Biochemist: How does a small protein grip an exposed β-strand surface, where much of the chemistry on offer is backbone, serine and threonine, and water competes for every hydrogen bond? That is the problem posed by this bacterial chemotaxis phosphatase CheX-like domain-containing protein.

The target is: MLFPVGFIVEFAKKIIKSTEEIFNTMIFMEISAGDPLTEGKEVLDCHISAMIGLTGDFSSMLAIHCPGTVGMAITGEMLGMDVEEVDADVKDTLGEIANMVAGGIKQAFAAENVRLELSIPTTVSGKSYTVSSPTKSNRVIIPFDLEQGRFFVEMKYNLT

The starting minibinder is: DRRKEWIITFTPDEDDAGVRRLDVDPRVFDDRGRERFDVDLDIEVDFEDGEFVIFVDIDLSDPRLRRLEQRLRDPDTGRLLDTIEIDFR

Predicted starting complex, target first:
Amino acid sequence: MLFPVGFIVEFAKKIIKSTEEIFNTMIFMEISAGDPLTEGKEVLDCHISAMIGLTGDFSSMLAIHCPGTVGMAITGEMLGMDVEEVDADVKDTLGEIANMVAGGIKQAFAAENVRLELSIPTTVSGKSYTVSSPTKSNRVIIPFDLEQGRFFVEMKYNLT
Amino acid sequence: DRRKEWIITFTPDEDDAGVRRLDVDPRVFDDRGRERFDVDLDIEVDFEDGEFVIFVDIDLSDPRLRRLEQRLRDPDTGRLLDTIEIDFR
């Protein structure tokens, strides 16, 4: 049972596919996925994090980390309005995006007979923070580039 | 039975790089925007390698609890360093 590299690649593929589909079909913003990261040092200058659990056949959490300006741009596109501060609309939008991206990942795992259920999303905001769970876990972080900047989708998971 | 935990790492700005102690002033609000004082909330702060590690543990059995606001201050000057908000939904 040799899984370390295979698991990172599988999670990365599902994250990229689901995130690109949501941005293509629901948001209409062009994004480009970067190489997977396993260290948090490259998640910089994010002001909003939206988090959602995927639990069942294994335990995991998906997080979207976003600079305030990127979060406002995404929210503005989804709501069809100018967004000039990180407010409740931005937080709700990122929570909704986290739910949709996690839903796509859940569906991809279901096709492999792996069953997961989604939690209710939560959000964290601030100027200079990172968020983690108390439990050590494996993780993968995918950066996504768009005109307004860069956001990150992180997945933490335990396979035991 | 609905306890939730976060670990939040806070790194002071360059202007505050000398700060070694953190005063966390937490406020919890319900879905009507009212501050709640009768909430089972535990916060611990450590300082490691130039950054603060904040452990948050809260009882969310009351479904009306919506938001935790953490005002982070330099205890020596009283200056606000950051406000970190957690929305429970």

Structural biologist: All the structures here are computed, and each change in binding is a prediction model's judgment of the interface, not a measurement. The binder starts with strand 1 running along target S128 to P134, and strand 6 along target T123 to K127, near the target's helical K91.

Biochemist: The first trial makes E5->R, D82->E and D87->E in the binder. E5 rests on target P134, and D82 hydrogen-bonds to the backbone of target K127 and S128. D87 bonds to target T123 and forms a salt bridge with K91.

Structural biologist: The variant ranks far lower, with no reliable placement on the target. Longer acids may overshoot their partners, but the three mutations cannot be separated. The starting design remains the template, the best so far, on which each trial builds.

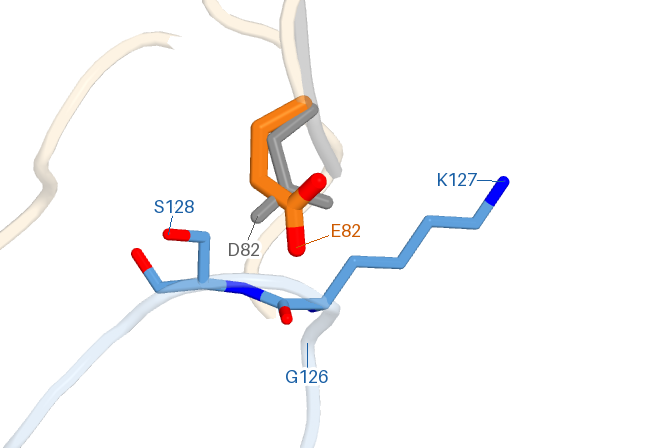
D82->E near target G126, K127 and S128, with the variant laid onto the earlier pose; in close-ups the old side chain is gray, the new one orange and target residues blue. Dashes in these pictures mark polar contacts in a single prediction; the text goes by what most predictions agree on, which may be fewer bonds.

Biochemist: What about F37->E, at a binder loop position with no stable target contact?

Structural biologist: Computed binding goes up, and E37 enters the template. It makes no stable contact either, so the interface offers no explanation.

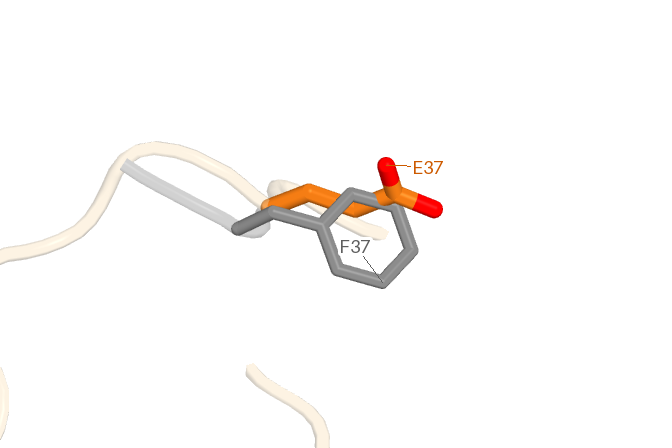
F37->E, with no target residue close enough to draw.

Biochemist: Next come E85->K and I86->L in strand 6. E85 pairs with the backbone of target S125 and forms a salt bridge with K91, while I86 lies against target V124.

Structural biologist: The modelled interface deteriorates, so neither is kept. The S125 and V124 contacts survive, but K85 puts a positive charge beside target K91, and binder D82 loses its bond to S128. Repulsion is plausible, though leucine may contribute.

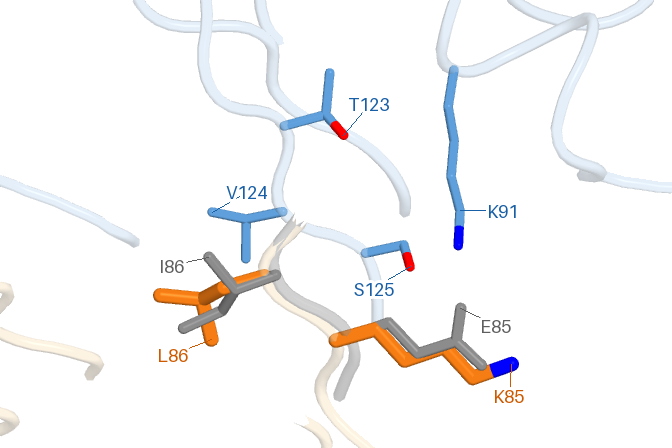
E85->K and I86->L with target K91, T123, V124 and S125.

Biochemist: How do G18->D, F55->Y and D82->N fare? Loop residue G18 and F55 in strand 4 have no lasting target contacts. D82 sits against target G126 and K127, bonding to the K127 and S128 backbone.

Structural biologist: This design ranks higher and becomes the template. D18 and Y55 still make no steady contact, and N82 keeps only the K127 interactions. Binder I7 gains target S133 and I84 gains Y129, while T11 loses its bonds to S128. No single mutation can take the credit.

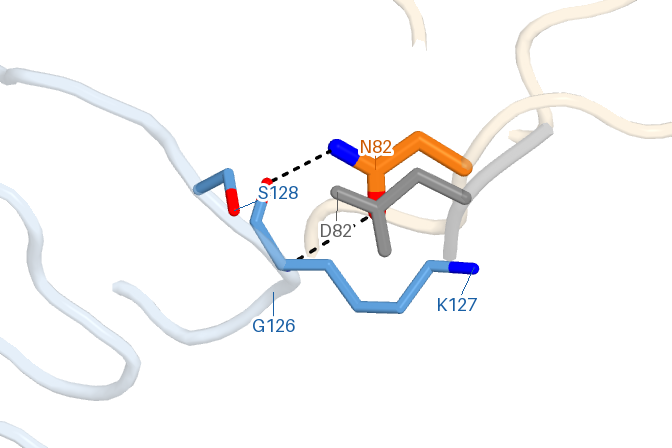
D82->N with target G126, K127 and S128.

Biochemist: Then N82->F alone, replacing the amide that touches target K127 and bonds to its backbone?

Structural biologist: It is predicted to be very harmful, and N82 stays. The ring lies against target G126, K127 and Y129 but cannot make that hydrogen bond. Binder F10 gains Y129, while I84 loses it and W6 loses V131. This target loop seems to suit a small polar partner better than a bulky hydrophobic one.

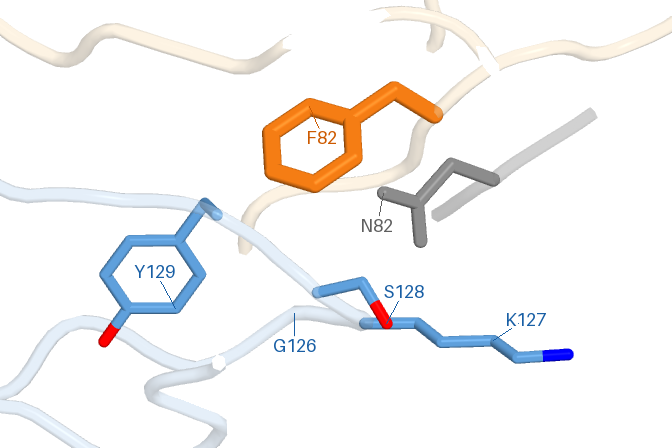
N82->F with target G126, K127, S128 and Y129.

Biochemist: Consider I86->V, D87->Y and R89->Y. I86 touches target V124, D87 holds target K91 and T123, and loop residue R89 forms a salt bridge with target D92.

Structural biologist: Computed binding goes down, leaving the template unchanged. V86 still meets V124, Y87 leans on K91 and keeps the backbone pairing with T123, and Y89 hydrogen-bonds to target K91, D92, P121 and T123. These new contacts may not repay the loss of the salt bridges and D87's side-chain bond to T123.

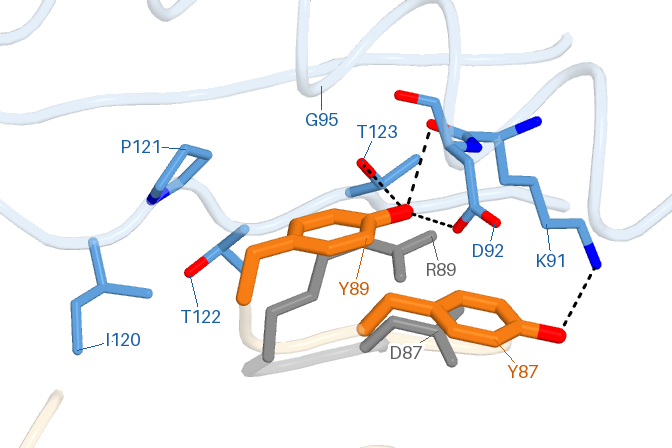
R89->Y and D87->Y with target K91, D92, G95 and I120 to T123.

Biochemist: And L81->E with E85->T? L81 only grazes target K127, while E85 has its K91 salt bridge and S125 backbone pairing.

Structural biologist: The modelled interface improves, and both are carried forward. E81 also just grazes K127, and T85 keeps the pairing without the salt bridge. Binder T11 pairs with target S128 again, and I7 shifts from S133 to S132, though W6 loses M51 and V131. Threonine is β-branched and favors strands, which might steady this edge.

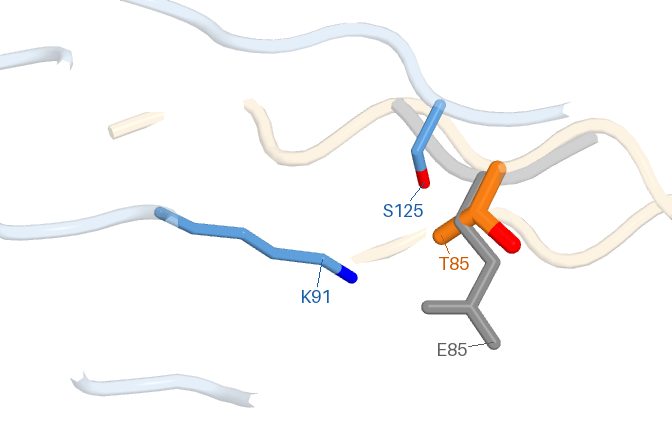
E85->T with target K91 and S125.

Biochemist: Now I8->Q and D87->Y. I8, in strand 1, rests against target Y129, and D87 engages target K91 and T123.

Structural biologist: The pair ranks far lower and is dropped, with no dependable pose. Y87 allowed a pose earlier, so suspicion falls on polar glutamine replacing a hydrophobic contact, although the lost salt bridge could add to it.

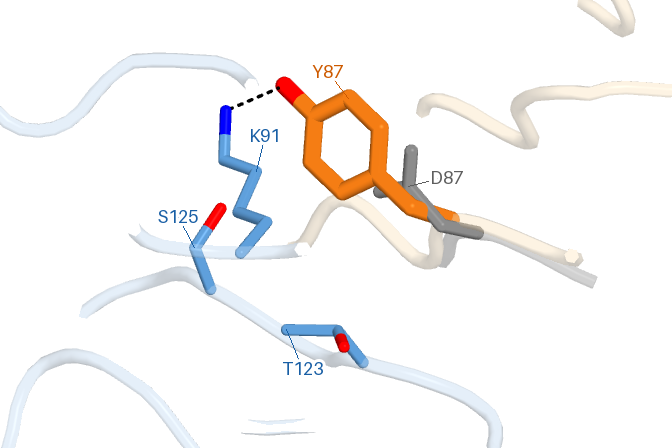
D87->Y with target K91, T123 and S125.

Biochemist: What happens with I7->A, F10->L and I84->E? I7 pairs with the backbone of target S132 and touches S132 and P134. F10 and I84 both contact target Y129.

Structural biologist: Computed binding falls sharply, the docking becomes uncertain, and the template stands. Shrinking two hydrophobic side chains and charging a third probably removes too much nonpolar surface, but their shares are unknown.

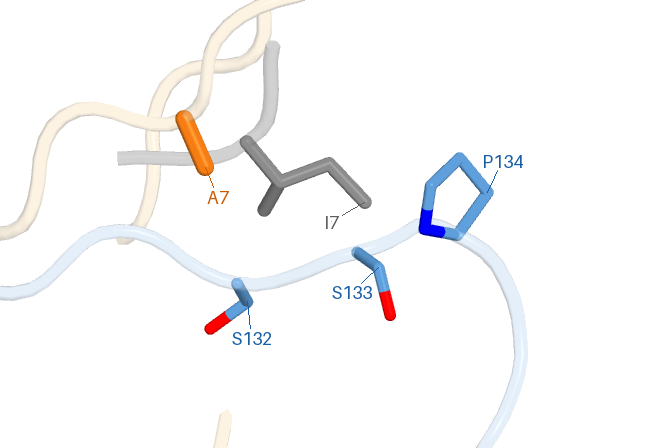
I7->A near target S132, S133 and P134, with the variant laid onto the earlier pose.

Biochemist: Take I8->V, T85->Q and I86->L. The old residues meet target Y129, the S125 backbone and V124, respectively.

Structural biologist: The modelled interface deteriorates badly, so none is retained. Q85 keeps the pairing and adds a hydrogen bond to target K91, but V8 and L86 only skim the target. Even similar hydrophobic shapes may fit poorly here, and glutamine also gives up threonine's branching.

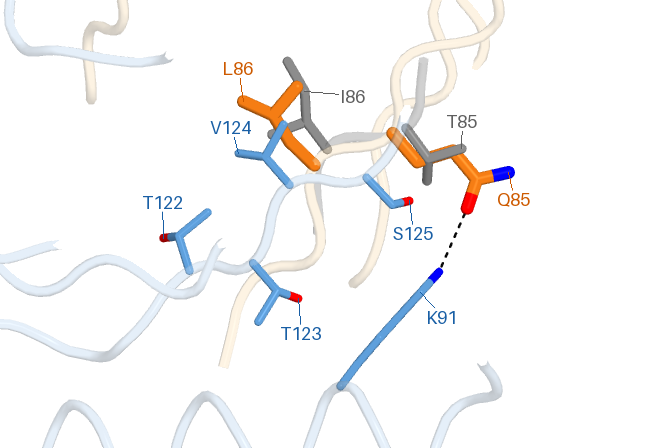
T85->Q and I86->L with target K91 and T122 to S125.

Biochemist: How about I7->V, F10->Y and T85->K? I7 covers target S132 and P134, F10 touches Y129, and T85 pairs with S125.

Structural biologist: The combination is predicted to be harmful and is set aside. V7 keeps its backbone pairing and P134 contact but no longer nestles against S132. Y10 touches S128 instead of Y129, and K85 again brings like charge near target K91. Any of these could matter.

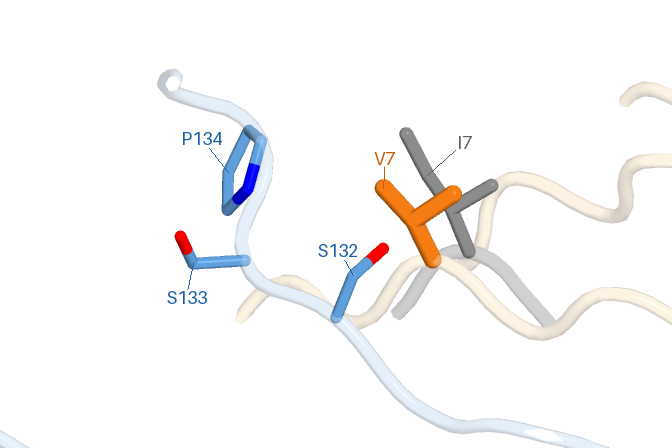
I7->V with target S132, S133 and P134.

Biochemist: Suppose T85->E is made alone, at the residue paired with target S125.

Structural biologist: It ranks lower, so T85 stays. The salt bridge to target K91 returns, and binder D13 gains one with K127, yet T11 loses its pairing with S128. This isolates a preference for threonine over glutamate, perhaps because strand geometry matters more here than an exposed charge pair.

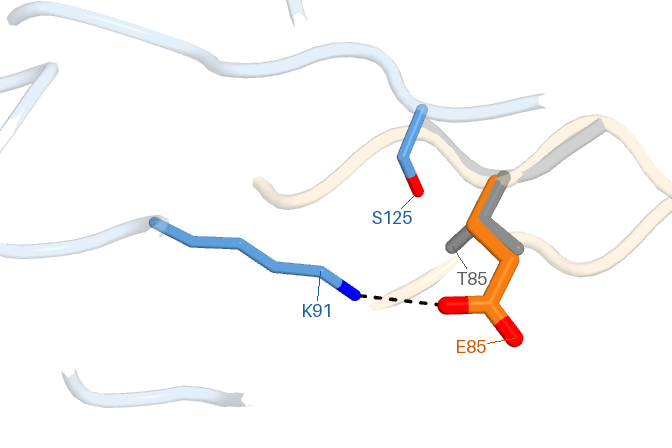
T85->E with target K91 and S125.

Biochemist: And N82->E alone, where asparagine bonds to the backbone of target K127?

Structural biologist: Computed binding drops, and the template keeps N82. E82 touches target G126 and K127 and bonds to the K127 and S128 backbone, but binder T11 loses its S128 pairing. The longer side chain may reach that loop only by nudging its neighbors.

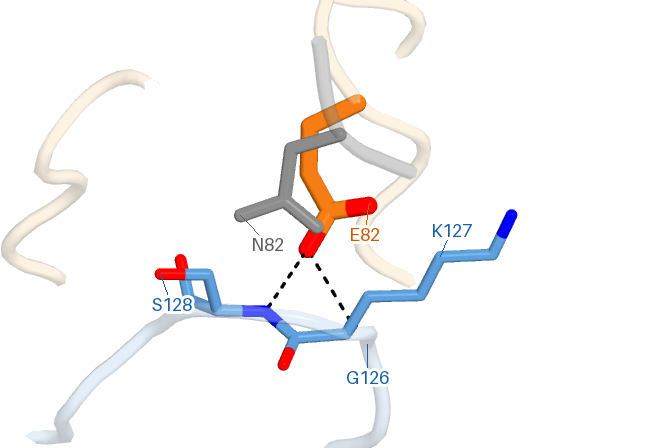
N82->E with target G126, K127 and S128.

Biochemist: Next are N82->Y, T85->M and R89->V. N82 holds target K127, T85 pairs with S125, and R89 now just brushes target I120 and P121.

Structural biologist: The design ranks much lower, has no trustworthy pose and is discarded. A ring at 82 echoes the phenylalanine result, though the other mutations may share the blame.

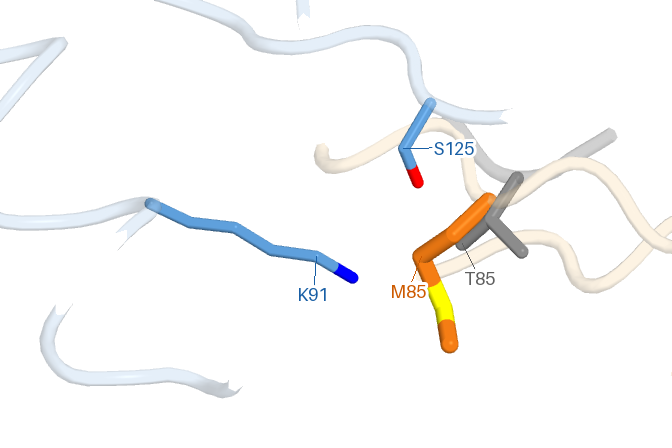
T85->M near target K91 and S125, with the variant laid onto the earlier pose.

Biochemist: What of T11->S and R89->Q? T11 pairs with the backbone of target S128, and R89 lightly touches I120 and P121.

Structural biologist: The modelled interface deteriorates, and neither goes forward. Q89 is just as peripheral, while S11 makes only glancing contact with S128, although binder D13 gains a salt bridge to target K127. Without threonine's methyl group, the end of strand 1 may be less well ordered.

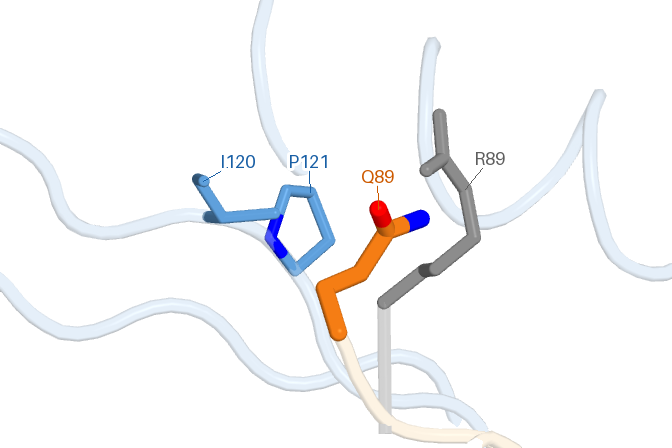
R89->Q with target I120 and P121.

Biochemist: Then E5->R, E81->L and N82->D, the latter two restoring starting residues. E5 grazes target P134, E81 grazes K127, and N82 bonds to the K127 backbone.

Structural biologist: Together they are predicted to be helpful, giving a new template. R5 and L81 have no stable target contact. D82 fits against target G126 and K127 and bonds to the K127 and S128 backbone, while binder T11 gains a further bond to S128. A short carboxylate plausibly suits the loop's backbone NH groups, but its effect is not isolated.

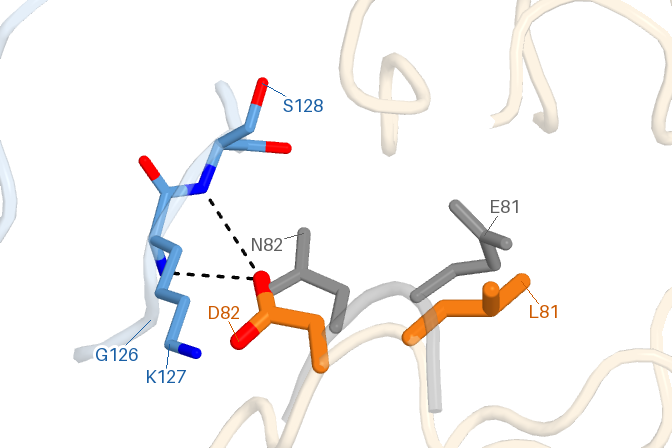
N82->D and E81->L with target G126, K127 and S128.

Biochemist: How do D57->F, D82->E and F88->Y turn out? D57, in strand 4, has no steady target contact, D82 grips the target's G126 to S128 loop, and F88 skims target P121 and T122.

Structural biologist: Computed binding goes down steeply, so all are rejected. The binder shifts, none of the new residues holds a stable contact, and T11 loses its S128 pairing. That agrees with glutamate being too long at 82, without clearing the other mutations.

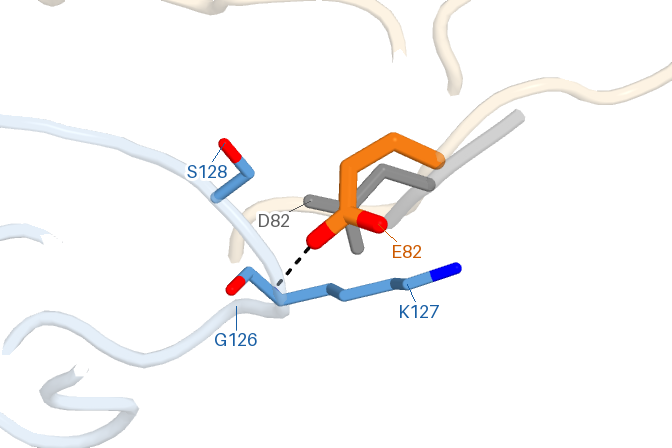
D82->E with target G126, K127 and S128.

Biochemist: And I7->H, at the isoleucine that pairs with target S132 and lies against S132 and P134?

Structural biologist: It ranks far lower, and I7 stays. H7 keeps the backbone pairing and touches P134 but loses the packing against S132. A flat, polar ring probably substitutes poorly for a branched hydrophobic side chain, though so small a contact change hardly explains the size of the drop.

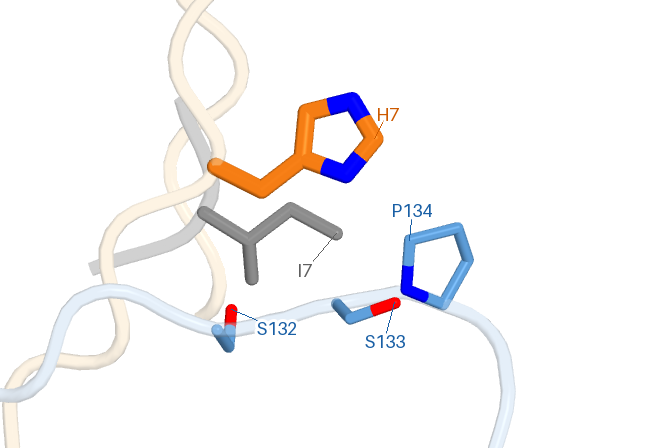
I7->H with target S132, S133 and P134.

Biochemist: Which design is best overall?

Structural biologist: The template from trial 16 ranks far higher than the start and has a confidently predicted interface. It carries E5->R, G18->D, F37->E, F55->Y and E85->T. Of these positions, only 85 steadily contacts the target, so the contacts leave part of the gain unexplained.

Its sequence is: DRRKRWIITFTPDEDDADVRRLDVDPRVFDDRGREREDVDLDIEVDFEDGEFVIYVDIDLSDPRLRRLEQRLRDPDTGRLLDTITIDFR

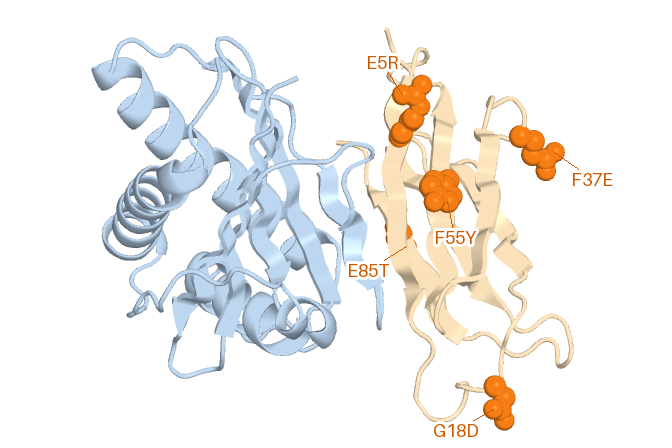
The whole final complex, with the target pale blue, the binder pale orange and side chains that differ from the start as orange spheres.

Biochemist: So what does this target want from a binder?

Structural biologist: The predictions favor backbone pairing along two strands: binder I7, T9 and T11 with target S132, T130 and S128, and binder T85 and D87 with target S125 and T123. They favor isoleucine at 7 against P134, a short polar aspartate or asparagine at 82 for the K127 loop, and threonine at 85. Combined mutations suggest, less firmly, keeping threonine at 11, isoleucine at 86 against V124, aspartate at 87 for K91, and the hydrophobic residues at 8, 10 and 84 near Y129.

They disfavor histidine at 7, rings or glutamate at 82, and glutamate or probably lysine at 85. An added salt bridge or hydrogen bond does not by itself promise better computed binding at this site.